Biochemist: The target is a bacterial RelE/ParE-like toxin: MNVLKSKWFNKWSKKSKITDDSLMSAVENFDLSSVVDLGAGLYKLRIPRPKQGKSGGFRTLIIYSKNDLALFILGFAKNEKDNISTADLTDLKKQAKHILSFSKEQVDNLVNNGTFIKVEKKNEKRKTKQ

The starting nanobody is: QVQLVETGGGLVQAGGSLRLSCVASGGTFSILTIGWFRQAPGKERDFVAGIYALLDIPYYQDSVKGRFTISRDNAKNTVYLQMNSLKPEDTAVYYCKATTLKLLNPNGDYDVWGRGTLVTVSS

Backbone model:
Amino acid sequence: MNVLKSKWFNKWSKKSKITDDSLMSAVENFDLSSVVDLGAGLYKLRIPRPKQGKSGGFRTLIIYSKNDLALFILGFAKNEKDNISTADLTDLKKQAKHILSFSKEQVDNLVNNGTFIKVEKKNEKRKTKQ
Amino acid sequence: QVQLVETGGGLVQAGGSLRLSCVASGGTFSILTIGWFRQAPGKERDFVAGIYALLDIPYYQDSVKGRFTISRDNAKNTVYLQMNSLKPEDTAVYYCKATTLKLLNPNGDYDVWGRGTLVTVSS
């Protein structure tokens, strides 16, 4: 399964100091009962901030299809805008349907040209290097 | 406060090509979803192609897929519409439109149209 970030999310997550390990862990523990299903493969997902007992949760919007794609598209801090307008939700659902209709080759091309950025576990990176 | 200016329209024979430009000024270009619409005489404005601000991917009306290509140049605050294999039914005034999500700009109203540029495709 491809676990990816949009360009917007990649920039925001770096500024927010969210690690790829945290993103991967959230996807690996993805349970439809533990997230908010917004429809059309769009979900609101919480990213905890694990570091020495400190927490400052972030909310993210993710486009998700089990065993196929997990794409982080937006993020914001807890207590930021938490209510998605009807107009925004309609637009985001159209985007979700569109990207979920892409073939594996089309998604791979978007990763190769830098439009989407891969989420990679540090442990997998170390194993690959060996 | 966002302003859009289209250029590149003109007269072209069927089978020909044109490139339209939409230059944005004011506001923050990187959060704008920009699309092209067209209006033939006596018709409603119809969607042609767009680029989502968030996903940064193009999307197209079925009738132009394979013939038209939309692209974005953030350095020039410009969106292009490359129109190839033009047909007489592509004749219309072409408008660019900028929108944004309220999540990305809660205080802004970036639902803005350009002035339009005329494309005439002769048979």
């Amino acid at each position: 399964m491809n676990v990816l970030k949009s360009k917007w999310f990649n920039k925001w997550s770096k500024k927010s100091k969210i690690t790829d390990d945290s993103l991967m862990s959230a996807v690996e523990n993805f349970d439809l009962s533990s997230v908010v299903d917004l429809g059309a493969g769009l979900y609101k997902l919480r990213i905890p901030r694990p570091k020495q007992g400190k927490s400052g949760g972030f909310r993210t919007l993710i486009i998700y299809s089990k065993n196929d794609l997990a794409l982080f598209i937006l993020g914001f801090a807890k207590n930021e805008k938490d209510n998605i307008s009807t107009a925004d939700l309609t637009d985001l659902k159209k985007q979700a349907k569109h990207i979920l209709s892409f073939s594996k080759e089309q998604v791979d091309n978007l990763v190769n040209n830098g439009t989407f950025i891969k989420v990679e576990k540090k442990n997998e990176k170390r194993k690959t290097k060996q | 406060q966002v302003q859009l200016v289209e250029t590149g329209g003109g007269l072209v024979q069927a089978g020909g090509s044109l490139r339209l430009s939409c230059v944005a000024s004011g506001g923050t270009f990187s959060i704008l979803t920009i699309g092209w619409f067209r209006q033939a005489p006596g018709k409603e404005r119809d969607f042609v192609a767009g680029i989502y601000a968030l996903l940064d991917i193009p999307y197209y009306q079925d009738s132009v897929k394979g013939r038209f290509t939309i692209s974005r140049d953030n350095a020039k605050n410009t969106v292009y519409l490359q129109m190839n294999s033009l047909k007489p039914e592509d004749t219309a005034v072409y408008y660019c439109k900028a929108t944004t999500l309220k999540l990305l700009n809660p205080n802004g109203d970036y639902d803005v149209w350009g002035r339009g540029t005329l494309v005439t495709v002769s048979s």

How does it sit?

Structural biologist: Numbering sequentially along each chain, its CDR2 residues Tyr52, Leu55, Ile57 and Tyr59 lie along the target helix bearing Gln95 and His98. Binder Leu54 and Leu104 cover target Trp8 and Leu74, while the CDR3 backbone hydrogen-bonds to target Asp88. All structures and outcomes here are computed, not measured.

Biochemist: In the first trial, is binding worse with threonine in place of Ile57 and phenylalanine in place of Leu103?

Structural biologist: Yes, it is predicted to be far worse than for the parent, meaning the best design so far. Binder Thr57 keeps target Phe102 but loses His98 and Leu110, while binder Phe103 trades target Ile84 for Phe76. Reduced hydrophobic cover may contribute.

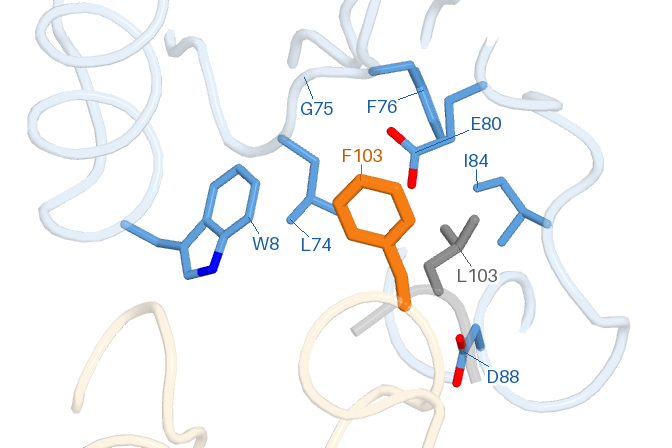
Phenylalanine in place of Leu103 near target Leu74 and Phe76, with the old side chain gray, the new orange and target residues blue. In every panel, a dashed line is a polar contact in that particular model; the discussion ignores those that don't recur across predictions.

Biochemist: Should tyrosines in place of Leu54 and Ile57 leave binding intact, or alter it?

Structural biologist: They should alter it, for the worse. Binder Tyr54 adds hydrogen bonds to target Asp91 and Gln95, but position 57 exchanges target His98 and Leu110 for Ile99, and binder Pro58 loses its backbone bond to that histidine.

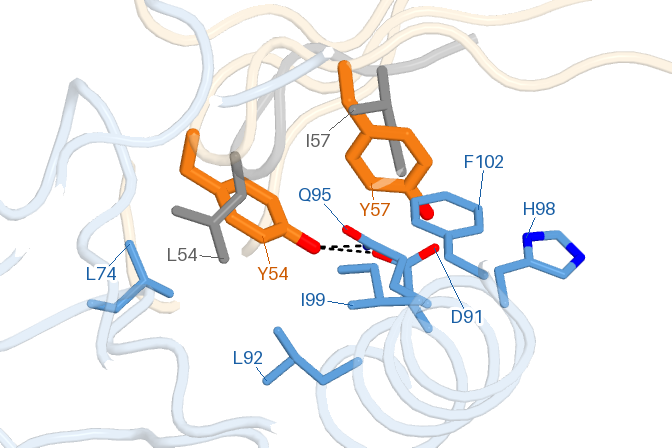
Tyrosines in place of Leu54 and Ile57, near target Asp91, Gln95 and Ile99.

Biochemist: Would serine in place of Tyr52 and arginine in place of Leu104 help engagement?

Structural biologist: No, they should hinder it severely, and no reliable pose emerges. Removing a ring from target Gln95 and His98, or putting charge beside target Trp8 and Leu74, could be responsible.

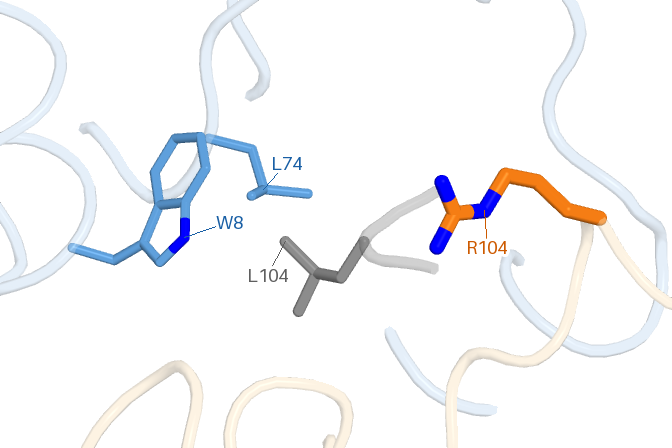
Arginine in place of Leu104, overlaid on the parent's pose near target Trp8 and Leu74.

Biochemist: Do phenylalanine in place of Tyr52 and tyrosine in place of Leu101 improve binding?

Structural biologist: No, predicted binding drops. Without its hydroxyl, binder residue 52 touches target Asp91 instead of His98. Binder Tyr101 finds no new partners, and binder Asp56 loses its salt bridge to target Lys7.

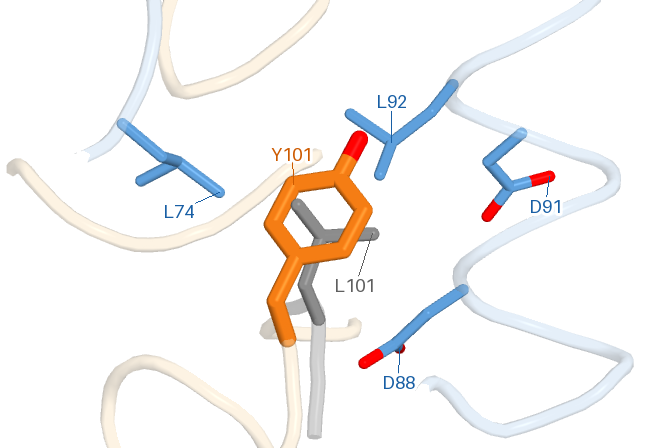
Tyrosine in place of Leu101, near target Asp88, Asp91 and Leu92.

Biochemist: Compared with the parent, is binding improved by glutamate in place of Leu55 and isoleucine in place of Leu104?

Structural biologist: No, modelled binding declines sharply, with no dependable pose. Binder Leu55 touches target Gln95 in the parent, near hydrophobic residues that may tolerate a carboxylate poorly, though either change could matter.

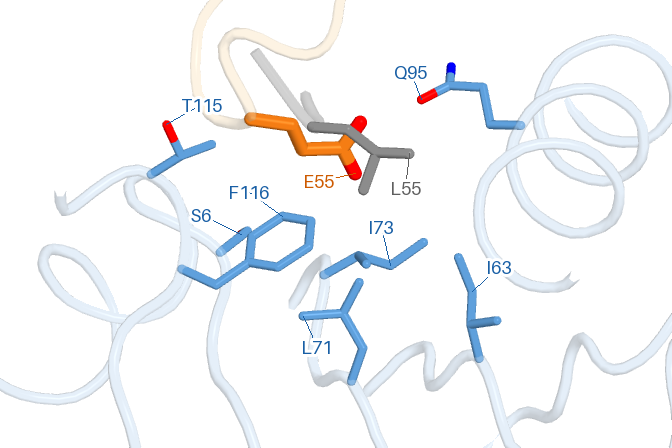
Glutamate in place of Leu55, overlaid on the parent's pose near target Ile73 and Gln95.

Biochemist: Is binding worse with glutamate in place of Tyr52 and phenylalanine in place of Leu54?

Structural biologist: Yes, it is predicted to be worse. Binder Phe54 keeps target Trp8 and Leu74, but binder positions 52, 57 and 58 all let go of target His98, a plausible cost.

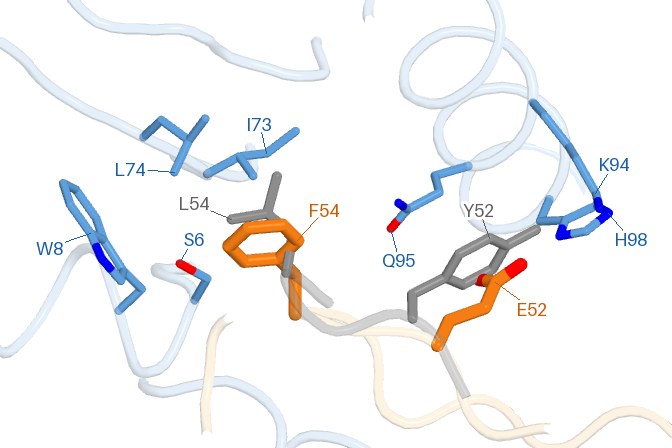
Glutamate in place of Tyr52 and phenylalanine in place of Leu54, near target Trp8 and His98.

Biochemist: Should asparagine in place of Tyr59 and leucine in place of Lys102 leave binding intact?

Structural biologist: No, expect it to be much weaker. Binder residue 59 leaves target His98, and binder Leu102 gives up the backbone bond to target Asp88 and meets Trp8, suggesting a shifted pose.

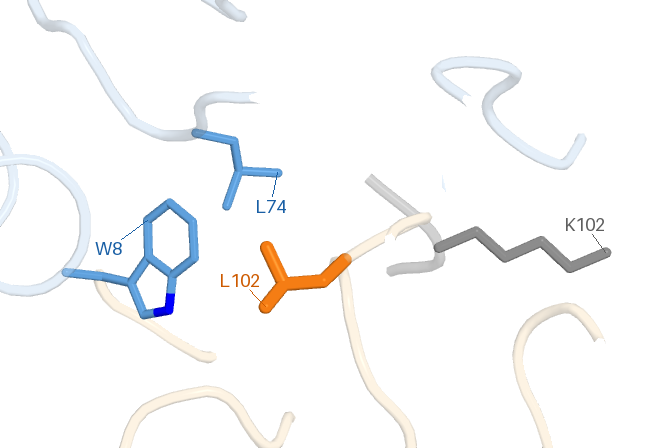
Leucine in place of Lys102 near target Trp8 and Leu74, with the parent overlaid on the new pose.

Biochemist: Would arginines in place of Thr33 and Lys102 help engagement?

Structural biologist: Yes, they should help, and this becomes the parent. Binder Arg33 forms a salt bridge with target Asp91, where threonine has no lasting contact. Binder Arg102 rests against target Asp88, keeping the backbone bond, and binder Leu32 joins in. Positive charge seems to suit this acidic patch, despite some lost contact with target His98.

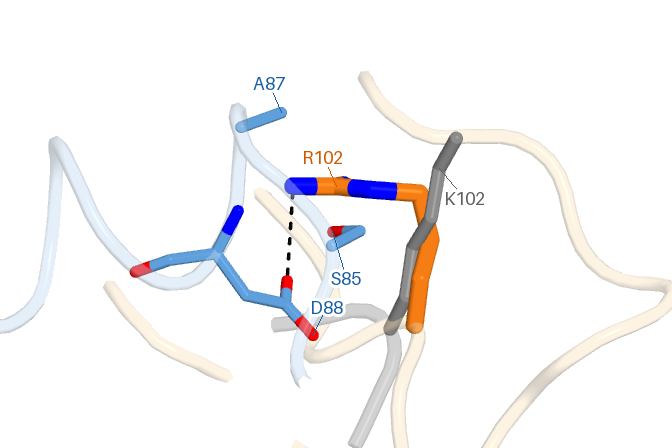
Arginine in place of Lys102, near target Ser85, Ala87 and Asp88.

Biochemist: Does alanine in place of Arg102 improve binding?

Structural biologist: No, predicted binding falls steeply. The backbone bond to target Asp88 survives, but the packing there goes, as do binder Leu32's contacts with target Asp88, Asp91 and Leu92. Length, charge or both apparently matter.

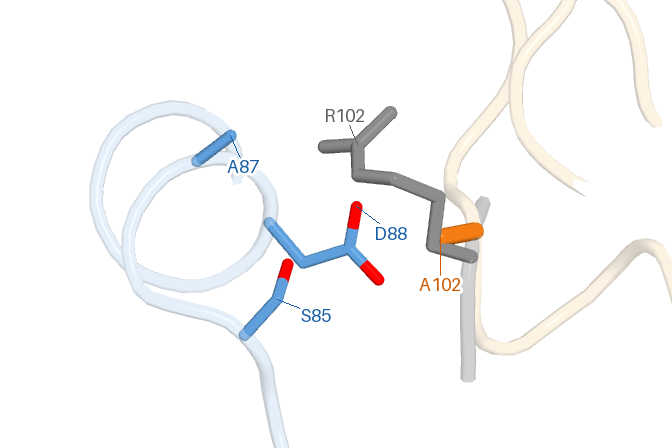
Alanine in place of Arg102, near target Asp88.

Biochemist: Against the parent, does lysine in place of Arg102 bind better?

Structural biologist: No, computed binding is on a par, so arginine stays. Lysine makes the same contacts with target Asp88. Since this trial differs from the start only by binder Arg33, that residue probably explains the earlier gain.

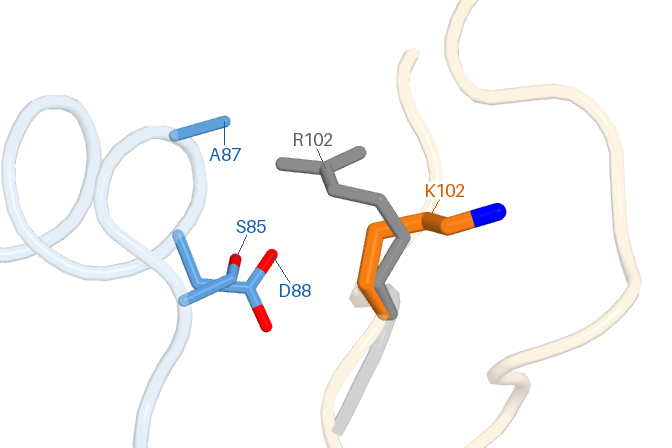
Lysine in place of Arg102, near target Asp88.

Biochemist: Is binding worse with leucine in place of Tyr52 and tryptophan in place of Tyr110?

Structural biologist: Yes, far worse in the prediction. Binder residue 52 loses target His98, binder residue 110 loses target Ala87, and binder Leu32 comes away from the acidic patch.

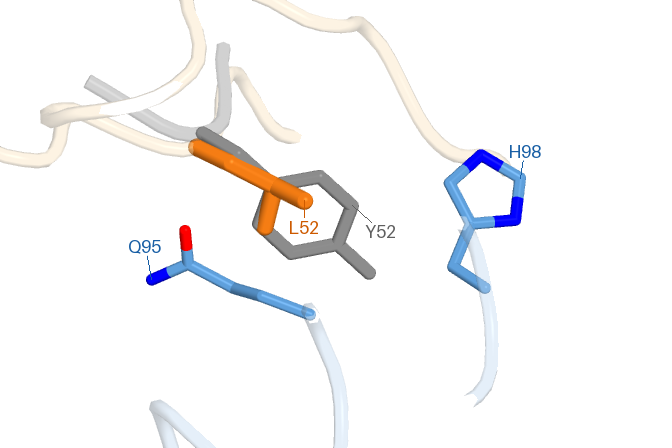
Leucine in place of Tyr52, near target Gln95 and His98.

Biochemist: Should tyrosines in place of Ile57 and Leu103 preserve binding, or alter it?

Structural biologist: They should weaken it greatly. Binder Tyr103 gains a hydrogen bond to target Glu80, but binder Tyr57 trades target Leu110 and Phe116 for Phe102, and neighbouring bonds to target Ser6 and Lys7 disappear. The added bulk may displace CDR2.

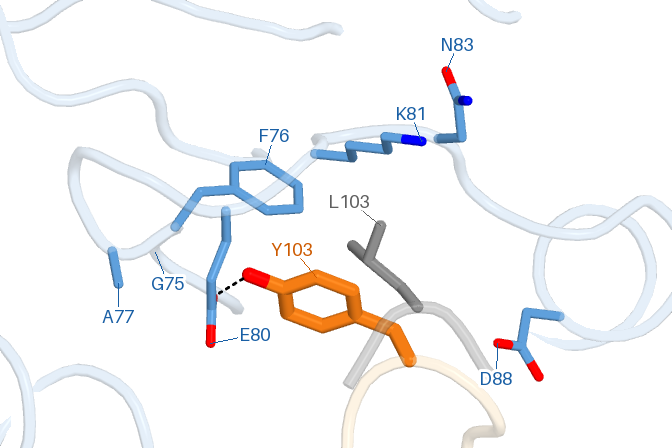
Tyrosine in place of Leu103, near target Phe76 and Glu80.

Biochemist: Would tyrosine in place of Leu104 and arginine in place of Tyr110 help engagement?

Structural biologist: Yes, they should, and both carry forward. Binder Tyr104 keeps target Trp8 and hydrogen-bonds to the backbone of target Gly75. Binder Arg110 adds salt bridges to target Asp88 and Asp91 and a bond to Ala87's backbone. Binder Phe29 also settles against target Trp8 and Trp12. Either change could drive the gain.

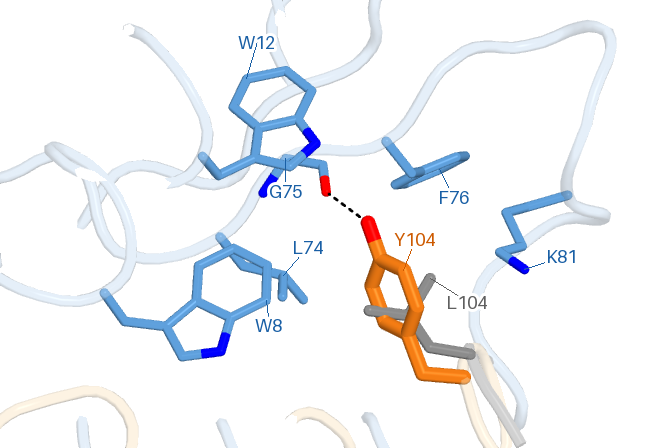
Tyrosine in place of Leu104, near target Trp8, Gly75 and Lys81.

Biochemist: Do threonine in place of Ile57 and asparagine in place of Arg110 improve binding?

Structural biologist: No, predicted binding is far weaker, and the pose is uncertain. Asparagine cannot make those salt bridges, and threonine offers less hydrophobic surface to target Leu110 and Phe116, so both may hurt.

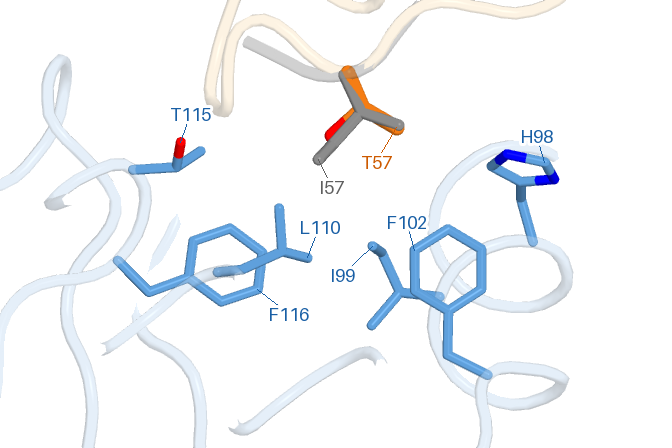
Threonine in place of Ile57, overlaid on the parent's pose near target Leu110 and Phe116.

Biochemist: Compared with the parent, is binding improved by methionine in place of Leu55?

Structural biologist: Yes, modelled binding improves, and the change is kept. Binder Met55 retains target Ile73 and Gln95 and also reaches Ile63, Leu71 and Ile99. Its longer, flexible chain probably fills this hydrophobic pocket better. Binder Tyr52 gains a hydrogen bond to target His98, although the salt bridge to target Lys7 goes.

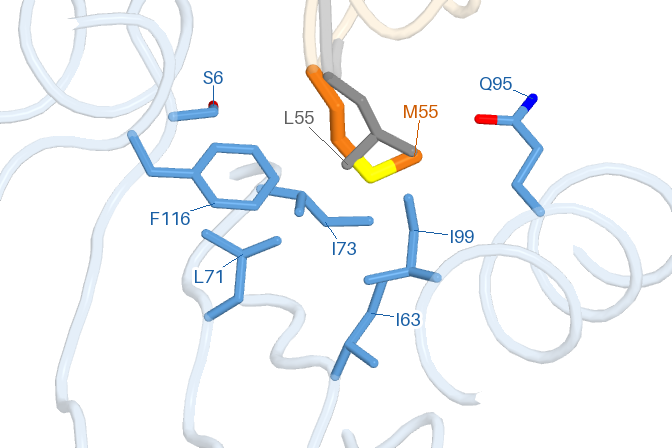
Methionine in place of Leu55, near target Ile63, Leu71, Ile73 and Ile99.

Biochemist: Which design is best overall?

Structural biologist: The one carrying Arg33, Met55, Arg102, Tyr104 and Arg110, with a confidently modelled interface and far better predicted binding than the start: QVQLVETGGGLVQAGGSLRLSCVASGGTFSILRIGWFRQAPGKERDFVAGIYALMDIPYYQDSVKGRFTISRDNAKNTVYLQMNSLKPEDTAVYYCKATTLRLYNPNGDRDVWGRGTLVTVSS

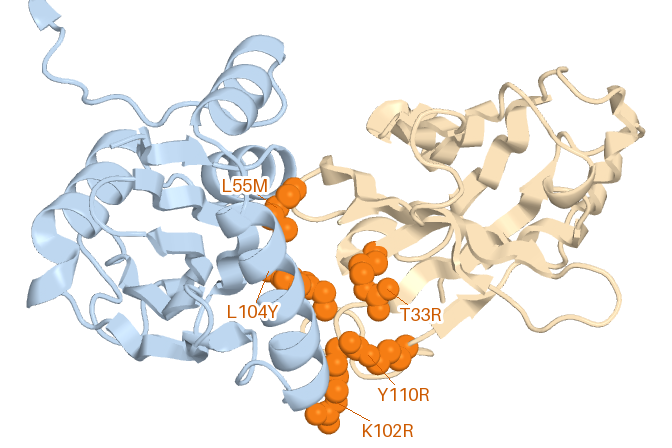
The final complex, with the target pale blue, the binder pale orange and changed side chains as orange spheres.

Biochemist: What does this target want from a binder?

Structural biologist: The predictions favor positive charge facing target Asp88 and Asp91: arginine at binder position 33, and arginine or lysine at 102. They also favor binder Arg110 there together with Tyr104 against target Trp8, though these are only assessed as a pair. In CDR2, they favor methionine at 55 for the hydrophobic pocket, isoleucine at 57 against target Leu110 and Phe116, and tyrosine at 52 beside target His98.

They disfavor trimming binder position 102 to alanine. Less certainly, since the evidence comes from paired changes, they argue against replacing binder Tyr52, threonine or tyrosine at 57, aromatic rings at 54 or 103, glutamate at 55 and arginine at 104.